The target is the DUF2513 domain-containing protein from Pseudomonadota.

Target sequence: MKLDKDLVREILLAVEASNEDPLGWTVLNLEGRDAKEVSYHVMLLHEAGLIVGQDLSTCDGLEWLPKRLTYKGHEFLDTVRDGEVWRRTKAGAEKAGVAGLGVLLELGKAYGKEVLKEKLGIELP

Starting binder, an 86-residue minibinder: GVEKRIRKLIRELTDSRKRILRRASEPDISRDDLEKYVLRSKYSIKRIRHALRNNPDILESNKKKLEELIELYKALIAKIEKKLAQ

Co-folded model of the target and the binder:
């Protein structure tokens, strides 16, 4: 199953928007998305440390449920929330030909600094 | 729109309930899987309640289907918990 970059951002946004109970499950209602695909991305986001997820997989297949964003997840989402940063991040990942989540995170950080530098005229660490 | 999204949710959760019931009834199903099926069923109920709360103006027929599905999932949970108590 291939990584869908837009789905990564959609999941992070949806988890952030659902602040009902940080100790419970987040309900994801992502129109046009297959439940198995969403579950796979929840697993990857948990493994990457961007969300806290729960593995409820059984003999009949993969089932991962999201709970909340981690601190790292909030920081990454704030970076790629900006439409220009997100556009550059996706374009950079496509140009590189490697669509791994780790590379996506690194590009988001790099372009986030670049766009912020352009807006403020200062260099960030 | 909304009605199409609700009908898709009803179908998805109806099919999921049927699969869980079938798997939970198998003689070789593990206790770990049974416990996960209880939790997955509780999540399905949470999804239905979220949909009802956020979409108060949906068709009455779909609202009734969602409410009935909650009761079916509650019954499924009770059945699985009874098996776990054995």
């Amino acid at each position: 199953m291939k990584l869908d970059k837009d789905l990564v951002r959609e999941i992070l946004l949806a988890v952030e928007a659902s602040n009902e109970d940080p100790l419970g499950w987040t309900v994801l209602n992502l129109e046009g998305r297959d439940a198995k695909e969403v579950s796979y991305h929840v697993m990857l986001l948990h493994e990457a440390g961007l969300i806290v997820g729960q593995d409820l997989s059984t003999c009949d297949g993969l089932e991962w449920l999201p709970k909340r964003l981690t601190y790292k997840g909030h920081e990454f989402l704030d970076t790629v929330r900006d439409g220009e940063v997100w556009r550059r991040t996706k374009a950079g990942a496509e140009k590189a030909g490697v669509a791994g989540l780790g590379v996506l995170l690194e590009l988001g950080k790099a372009y986030g600094k670049e766009v912020l530098k352009e807006k403020l005229g200062i260099e960030l660490p | 729109g909304v009605e199409k999204r609700i009908r898709k949710l009803i179908r998805e959760l109806t099919d999921s309930r049927k699969r869980i019931l079938r798997r939970a009834s198998e003689p070789d199903i593990s206790r770990d899987d049974l416990e996960k099926y209880v939790l997955r069923s509780k999540y399905s109920i949470k999804r239905i309640r979220h949909a009802l709360r956020n979409n108060p103006d949906i068709l009455e027929s779909n609202k009734k289907k969602l409410e009935e599905l909650i009761e079916l999932y509650k019954a499924l949970i009770a059945k699985i918990e009874k098996k776990l108590a054995q």

No laboratory binding measurements support the rankings that follow; structures and outcomes alike are computed predictions.

The first candidate carries Arg23→Leu/Tyr43→Leu/Arg53→Ser on the starting design, which serves as the current lead. It is expected to be a weaker binder, so the lead stays as it is. Tyr43, on the binder's second helix, packs on target Trp25, Val27 and Leu65 and hydrogen-bonds to the backbone of Thr26 and Leu28; Leu43 keeps only the packing on Trp25 and Leu65. Arg53, near the end of the same helix, loses its salt bridge with target Glu20 on becoming Ser. Leu23, on the first helix, still packs on target Asp60, and nearby Arg19 gains a salt bridge with that residue. The lost polar contacts probably matter, but the three replacements cannot be separated here.

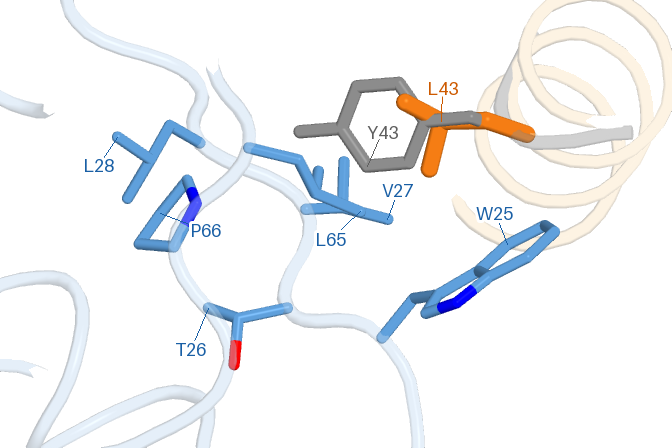
Tyr43→Leu in close-up, with the old side chain in gray, the new one in orange and target residues including Trp25, Thr26, Val27, Leu28 and Leu65 in blue. Here and below, any dashes link polar atoms that lie close in one sampled model; the text goes by what most predictions agree on, which may be fewer bonds.

Next comes Asp33→Gln, at the start of the second helix. This candidate ranks level with the current lead and is not carried forward. Asp33 packs on target Thr58 and hydrogen-bonds to the backbone of Cys59, and Gln33 does both as well. A likely reading is that this spot needs a polar side chain able to hydrogen-bond, more than it needs a negative charge. Small shifts elsewhere, including a lost hydrogen bond from Tyr43 to the Leu28 backbone, do not add up to a predicted change.

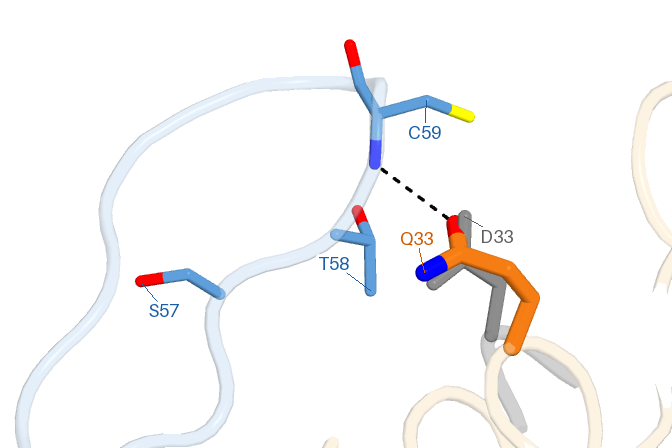
Asp33→Gln in close-up, beside target Ser57, Thr58 and Cys59.

The following candidate combines Arg19→Lys/Lys36→Gly/Tyr43→Arg. It ranks far lower, and the lead is unchanged. In the lead, Lys36 packs on target Leu56 and Thr58 and hydrogen-bonds to the backbone of Ser57, while Tyr43 fills the patch around Trp25, Val27 and Leu65. With all three replacements the model no longer settles on a way for the binder to dock, so there are no new contacts to compare. Gly36 has no side chain to reach the target, and Arg43 brings charge to a largely nonpolar patch; either could contribute, and the trial does not say which does. Arg19 makes only marginal contact with Asp60 beforehand.

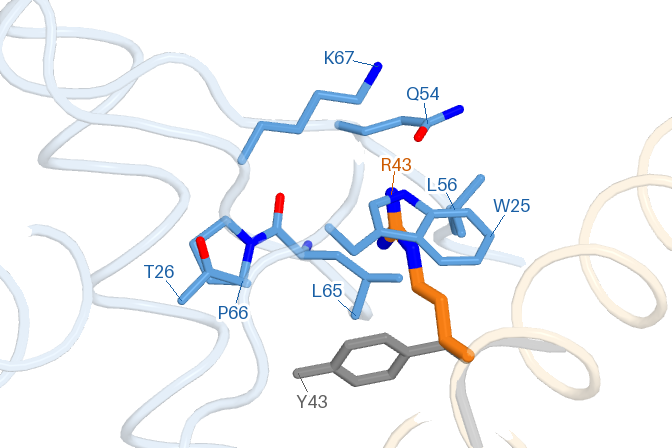
Tyr43→Arg laid onto the earlier design's pose, near target Trp25, Thr26, Leu56 and Leu65.

Lys8→Gln, on the first helix, leaves the predicted ranking about where it was, and the current lead stands. Position 8 has only a slight contact with target Arg33 before and after. The model also drops the salt bridge between binder Arg5 and target Glu31, yet the ranking does not move, which suggests that this ion pair at the edge contributes little.

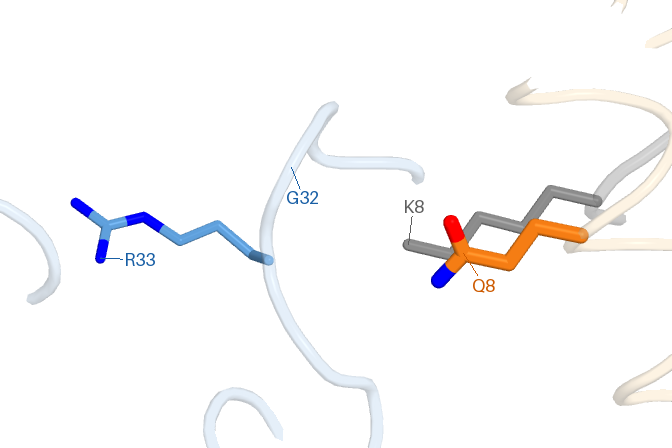
Lys8→Gln in close-up, with target Gly32 and Arg33.

A single replacement on the second helix, Tyr37→Leu, is expected to hurt, and it is not kept. Tyr37 both packs on target Thr58 and hydrogen-bonds to it; Leu37 retains the packing alone. Since nothing else changes in the contacts, the missing hydrogen bond is the likeliest explanation: Leu has no polar group with which to replace it.

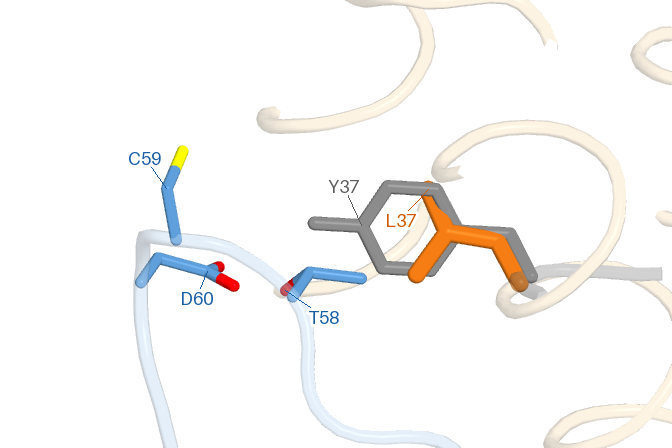
Tyr37→Leu in close-up, with target Thr58, Cys59 and Asp60.

With Lys36→Arg/Tyr37→Phe/Lys42→Met, the modelled interface deteriorates sharply, and the lead again stays put. The contacts explain only part of this. Arg36 keeps the packing on target Leu56 and Thr58 and the hydrogen bond to the Ser57 backbone, and Met42 still packs on Trp25. Phe37 packs on Thr58 but, lacking the hydroxyl of Tyr, loses the hydrogen bond. That loss fits the previous result, though the size of the drop is larger than one missing bond readily accounts for.

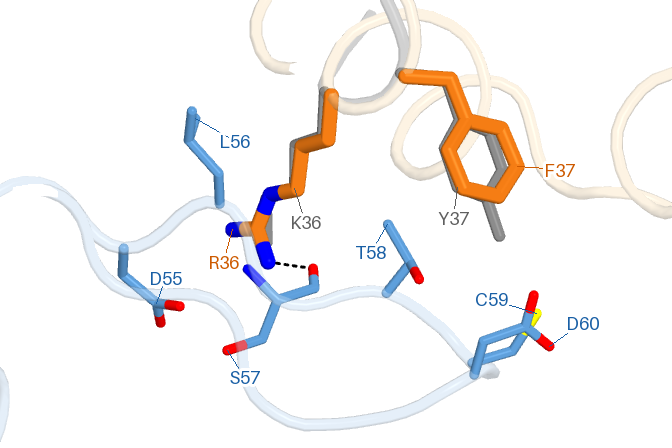
Lys36→Arg and Tyr37→Phe in close-up, around target Leu56, Ser57 and Thr58.

Leu39→Trp/Arg40→Gln/Lys42→Pro changes three nearby positions on the second helix. This candidate falls far below the current lead, and none of it is carried forward. Leu39 packs on target Trp25 and Leu56, Arg40 packs on Leu56 and Glu63 and hydrogen-bonds to Thr58, and Lys42 packs on Trp25. After the replacements, no dependable placement is predicted for any of them. Pro is a well-known helix breaker, so Pro42 may disrupt the very helix that carries most of the interface, but the larger Trp39 and the shorter Gln40 cannot be ruled out as contributors.

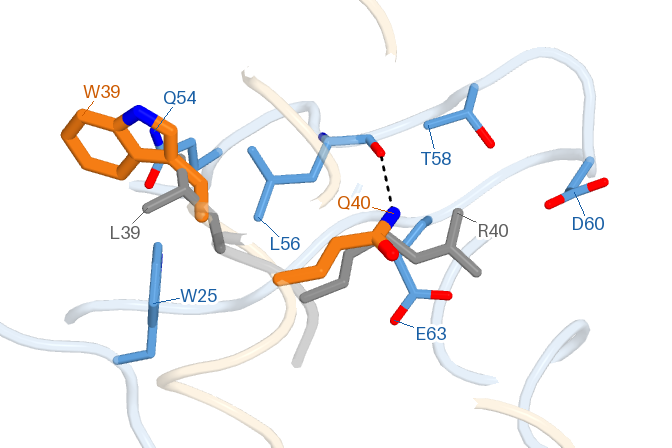
Leu39→Trp and Arg40→Gln in close-up, near target Trp25, Leu56, Thr58 and Glu63.

Another triple, Arg5→Lys/Lys36→Asp/Arg40→Glu, is also predicted to be a much weaker binder, leaving the lead untouched. Arg5 packs on target Glu31 and pairs with it, Lys36 reaches the Ser57 backbone, and Arg40 lies against Leu56 and Glu63. The model finds no reliable docking for the altered binder. Two positive side chains become negative close to target Asp60 and Glu63, so charge repulsion is a reasonable inference, without showing which position counts more.

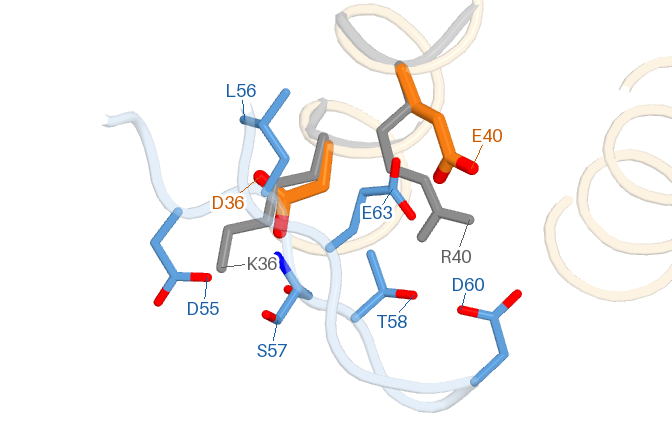
Lys36→Asp and Arg40→Glu laid onto the earlier design's pose, near target Leu56, Ser57, Asp60 and Glu63.

Lys42→Met is now tried by itself, and it ranks about even with the current lead, which is retained. Both side chains pack on target Trp25. The charge of Lys42 therefore seems dispensable, as a flexible chain of similar length covers the ring equally well in the model. It also makes Met42 an unlikely cause of the large drop seen when it accompanied Arg36 and Phe37.

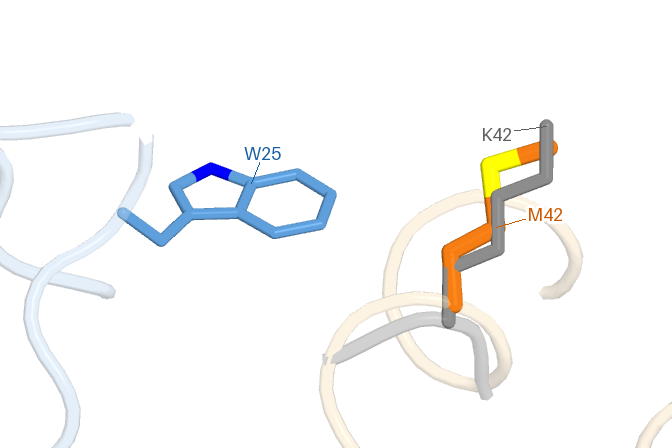
Lys42→Met in close-up, against target Trp25.

Tyr43→Glu, another single replacement, is expected to hurt badly, and the lead does not change. Tyr43 offers an aromatic ring to target Trp25, Val27 and Leu65 and hydrogen bonds to the backbone of Thr26 and Leu28. With Glu43 the predicted docking is lost altogether. A negatively charged side chain is probably a poor match for this mostly nonpolar patch. Here the effect belongs to position 43 alone.

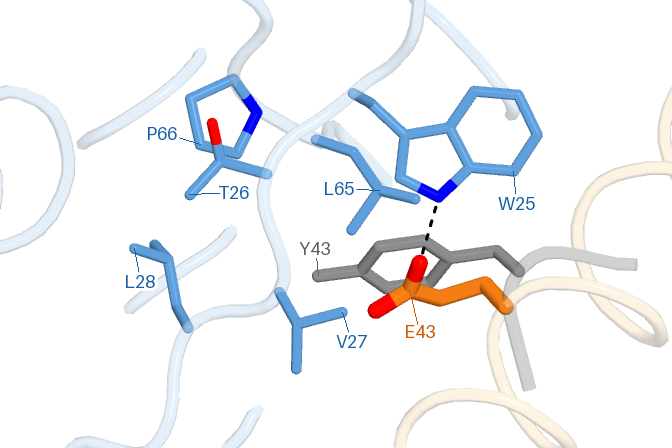
Tyr43→Glu in close-up, with target Trp25, Thr26, Val27, Leu28 and Leu65.

Arg23→Tyr, on the first helix, ranks higher than the current lead and is carried forward, so Tyr23 is part of every later comparison. Arg23 packs on target Asp60; Tyr23 packs on both Asp60 and the neighboring Cys59. The broader contact of an aromatic ring is a plausible source of the predicted gain, even though a positive charge facing Asp60 is given up.

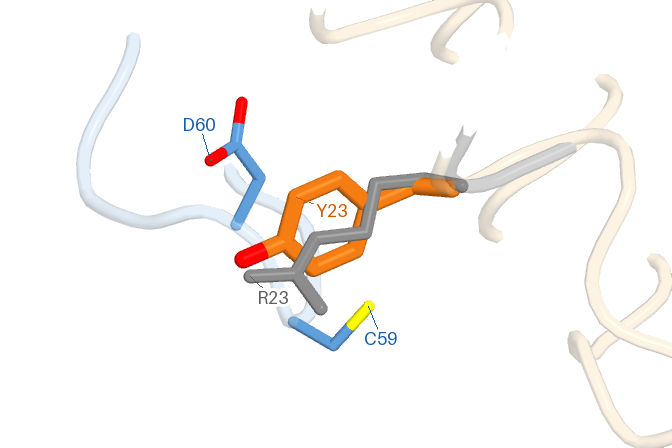
Arg23→Tyr in close-up, with target Cys59 and Asp60.

On this new lead, the next candidate adds Ser16→Lys/Leu39→Gln/Arg40→Leu. The modelled interface improves again, and all three replacements are kept. Ser16, on the first helix, has no steady contact with the target, whereas Lys16 forms a salt bridge with Glu63. Gln39 packs on Trp25 and Leu56 just as Leu39 does. Leu40 keeps the packing on Leu56 and Glu63 but gives up the hydrogen bond to Thr58 and the salt bridge with Asp60 that Arg40 makes in this lead. Tyr23 now hydrogen-bonds to Asp60, while Tyr43 loses its bond to the Leu28 backbone. The new ion pair at Glu63 may help, but the gain belongs to the set and cannot be assigned to one member.

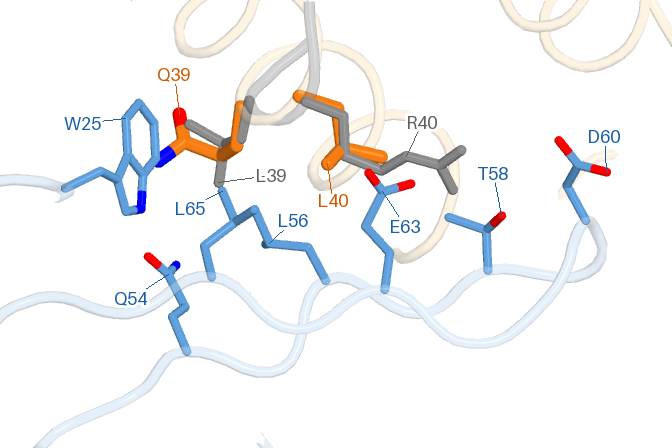
Leu39→Gln and Arg40→Leu in close-up, near target Trp25, Leu56, Thr58, Asp60 and Glu63.

Lys36→Phe/Leu40→Val/Lys42→Arg follows, and it ranks far below the current lead, which is kept. Lys36 now packs on target Leu56, Ser57 and Thr58 and still hydrogen-bonds to the Ser57 backbone, Leu40 packs on Leu56 and Glu63, and Lys42 covers Trp25. None of these side chains finds a trustworthy position after the change. Phe36 cannot supply the side-chain hydrogen bond, which may be part of the reason, but smaller Val40 and Arg42 change at the same time.

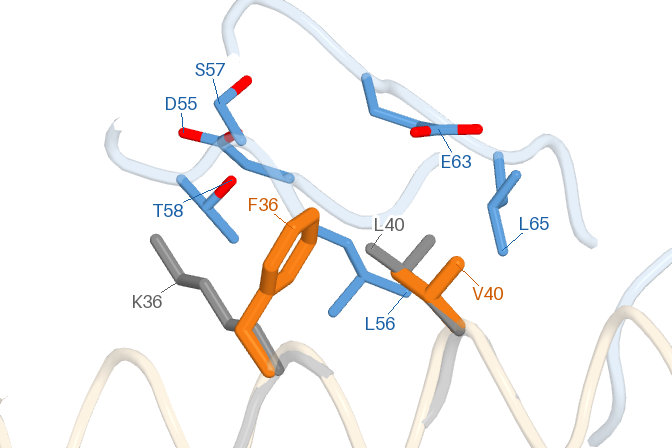
Lys36→Phe and Leu40→Val laid onto the earlier design's pose, near target Leu56, Ser57, Thr58 and Glu63.

Gly1→Ser/Arg47→Gln/Lys82→Ala makes no real difference to the predicted ranking, and the lead remains. Positions 1 and 82, in the opening loop and the third helix, have no steady contact with the target in either version. Arg47, on the second helix, packs on Val27, and so does Gln47. Packing on a nonpolar residue does not call for a charge, which fits the level result.

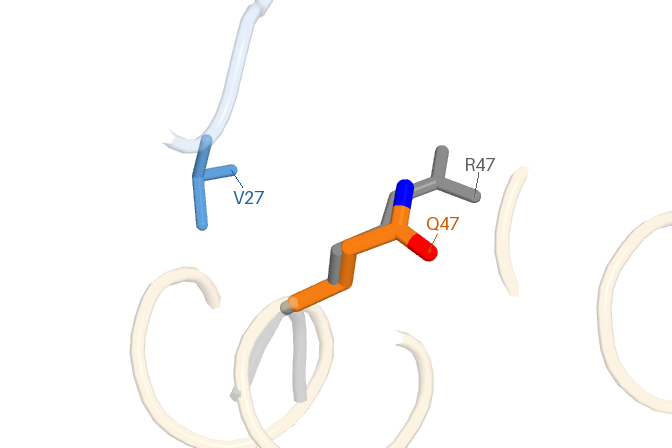
Arg47→Gln in close-up, against target Val27.

Tyr23→Arg/Lys36→Phe/Leu40→Met is expected to be a far weaker binder, and nothing is carried forward. Tyr23 packs on target Cys59 and Asp60 and hydrogen-bonds to Asp60, Lys36 holds the Ser57 backbone, and Leu40 packs on Leu56 and Glu63. The predicted docking fails once more. Phe36 also appears in the earlier failed triple, so the loss of the polar end of Lys36 is a suspect, though not an isolated one.

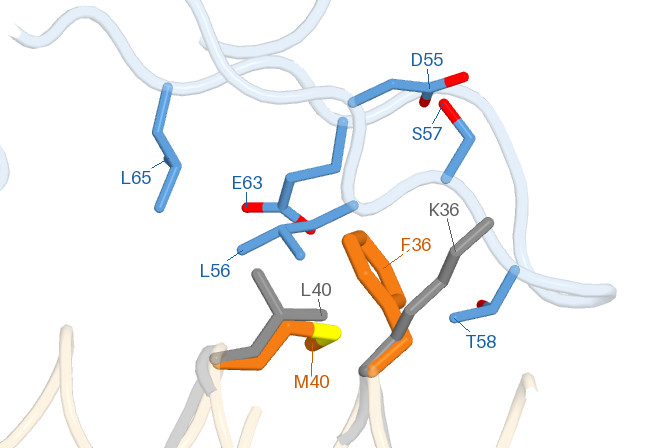
Lys36→Phe and Leu40→Met laid onto the earlier design's pose, near target Leu56, Ser57, Thr58 and Glu63.

Lys4→Glu/Lys16→Ser/Tyr23→Arg alters only the first helix. It ranks level with the current lead and does not replace it. Position 4 has no steady contact either way. Ser16 loses the salt bridge with Glu63, while Arg23 packs on Cys59 and Asp60 as Tyr23 does and exchanges the hydrogen bond to Asp60 for a salt bridge. Tyr37 also gains a hydrogen bond to Asp60. These gains may offset the lost ion pair, which would explain the balance.

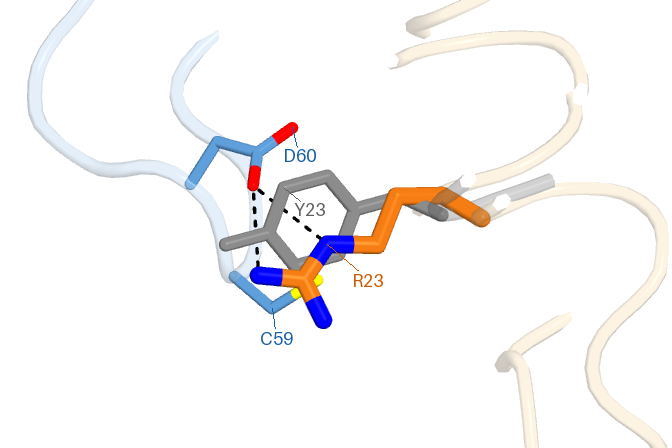
Tyr23→Arg in close-up, with target Cys59 and Asp60.

Tyr23→Arg returns in Tyr23→Arg/Gln39→Asn/Leu72→Lys, and the prediction is again about the same, with the lead retained. Arg23 makes the same packing and salt bridge as before, and Arg19 loses its own salt bridge with Asp60. Asn39 still packs on Trp25 and Leu56, so a somewhat shorter polar side chain appears to be tolerated there. Position 72, on the third helix, has no steady contact with the target.

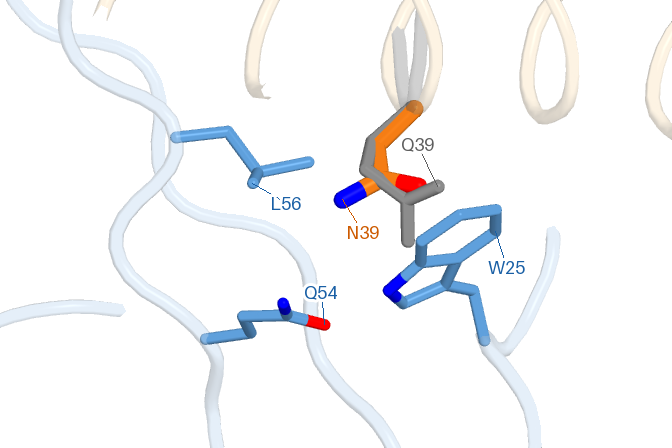
Gln39→Asn in close-up, with target Trp25, Gln54 and Leu56.

Lys42→Gln, alone on the second helix, also ranks alongside the current lead without displacing it. Gln42 packs on Trp25 as Lys42 does, and Gln39 picks up a hydrogen bond to target Gln54. That extra bond brings no visible predicted benefit. As with Met42, coverage of the Trp25 ring seems to matter more than charge.

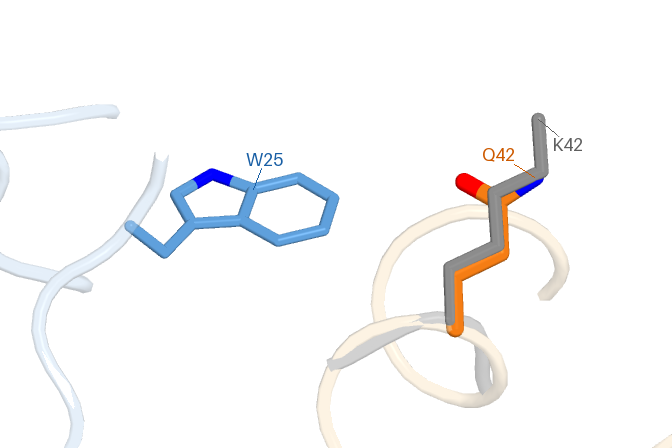
Lys42→Gln in close-up, against target Trp25.

The overall best is therefore the lead carrying Ser16→Lys, Arg23→Tyr, Leu39→Gln and Arg40→Leu, which is predicted to rank far higher than the starting design.

Final binder: GVEKRIRKLIRELTDKRKRILRYASEPDISRDDLEKYVQLSKYSIKRIRHALRNNPDILESNKKKLEELIELYKALIAKIEKKLAQ

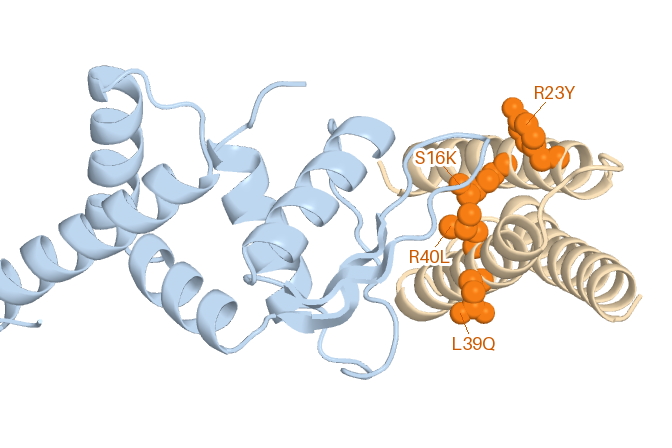
The whole final complex, with the target in pale blue, the binder in pale orange and the side chains that differ from the start as orange spheres.

What this target wants, as far as the predictions go, is a second helix that lies across Trp25, Val27, Leu56 and Thr58, supported by a first helix that reaches Asp60 and Glu63. Position 43 is the clearest requirement. The predictions favor Tyr there, for its ring against Trp25, Val27 and Leu65 and its hydrogen bonding to the backbone beside them; Glu alone is very damaging, and Leu and Arg appear only in candidates that rank lower. Position 37 also favors Tyr, which packs on Thr58 and hydrogen-bonds to it. Leu alone is expected to hurt, and Phe fares badly in company.

At position 36, Lys is the safest choice, packing beside Leu56 while bonding to the Ser57 backbone. Gly, Asp, Phe and Arg all occur in candidates that rank far lower, but always with other replacements, and Arg keeps the same contacts. Position 33 wants a polar side chain that can bond to the Cys59 backbone, and Asp and Gln serve equally.

Position 23 accepts Tyr or Arg against Cys59 and Asp60. Tyr improves on Arg in the starting context, but later candidates containing Arg23 rank level. Lys16 offers a salt bridge to Glu63, helpful perhaps but not shown to be essential. Leu40 and Gln39 belong to an improved set, and their separate value is unknown; Asn39 seems tolerable too. Position 42 needs a side chain that covers Trp25, with Lys, Met and Gln all suitable.

The predictions advise against putting negative charge at position 43, and make it prudent to avoid it at 36 and 40, near the target's own acidic residues. Pro within the second helix is also best avoided, on general grounds as much as on the one combined result. Positions with no steady contact, such as 1, 4, 72 and 82, offer little leverage on the interface.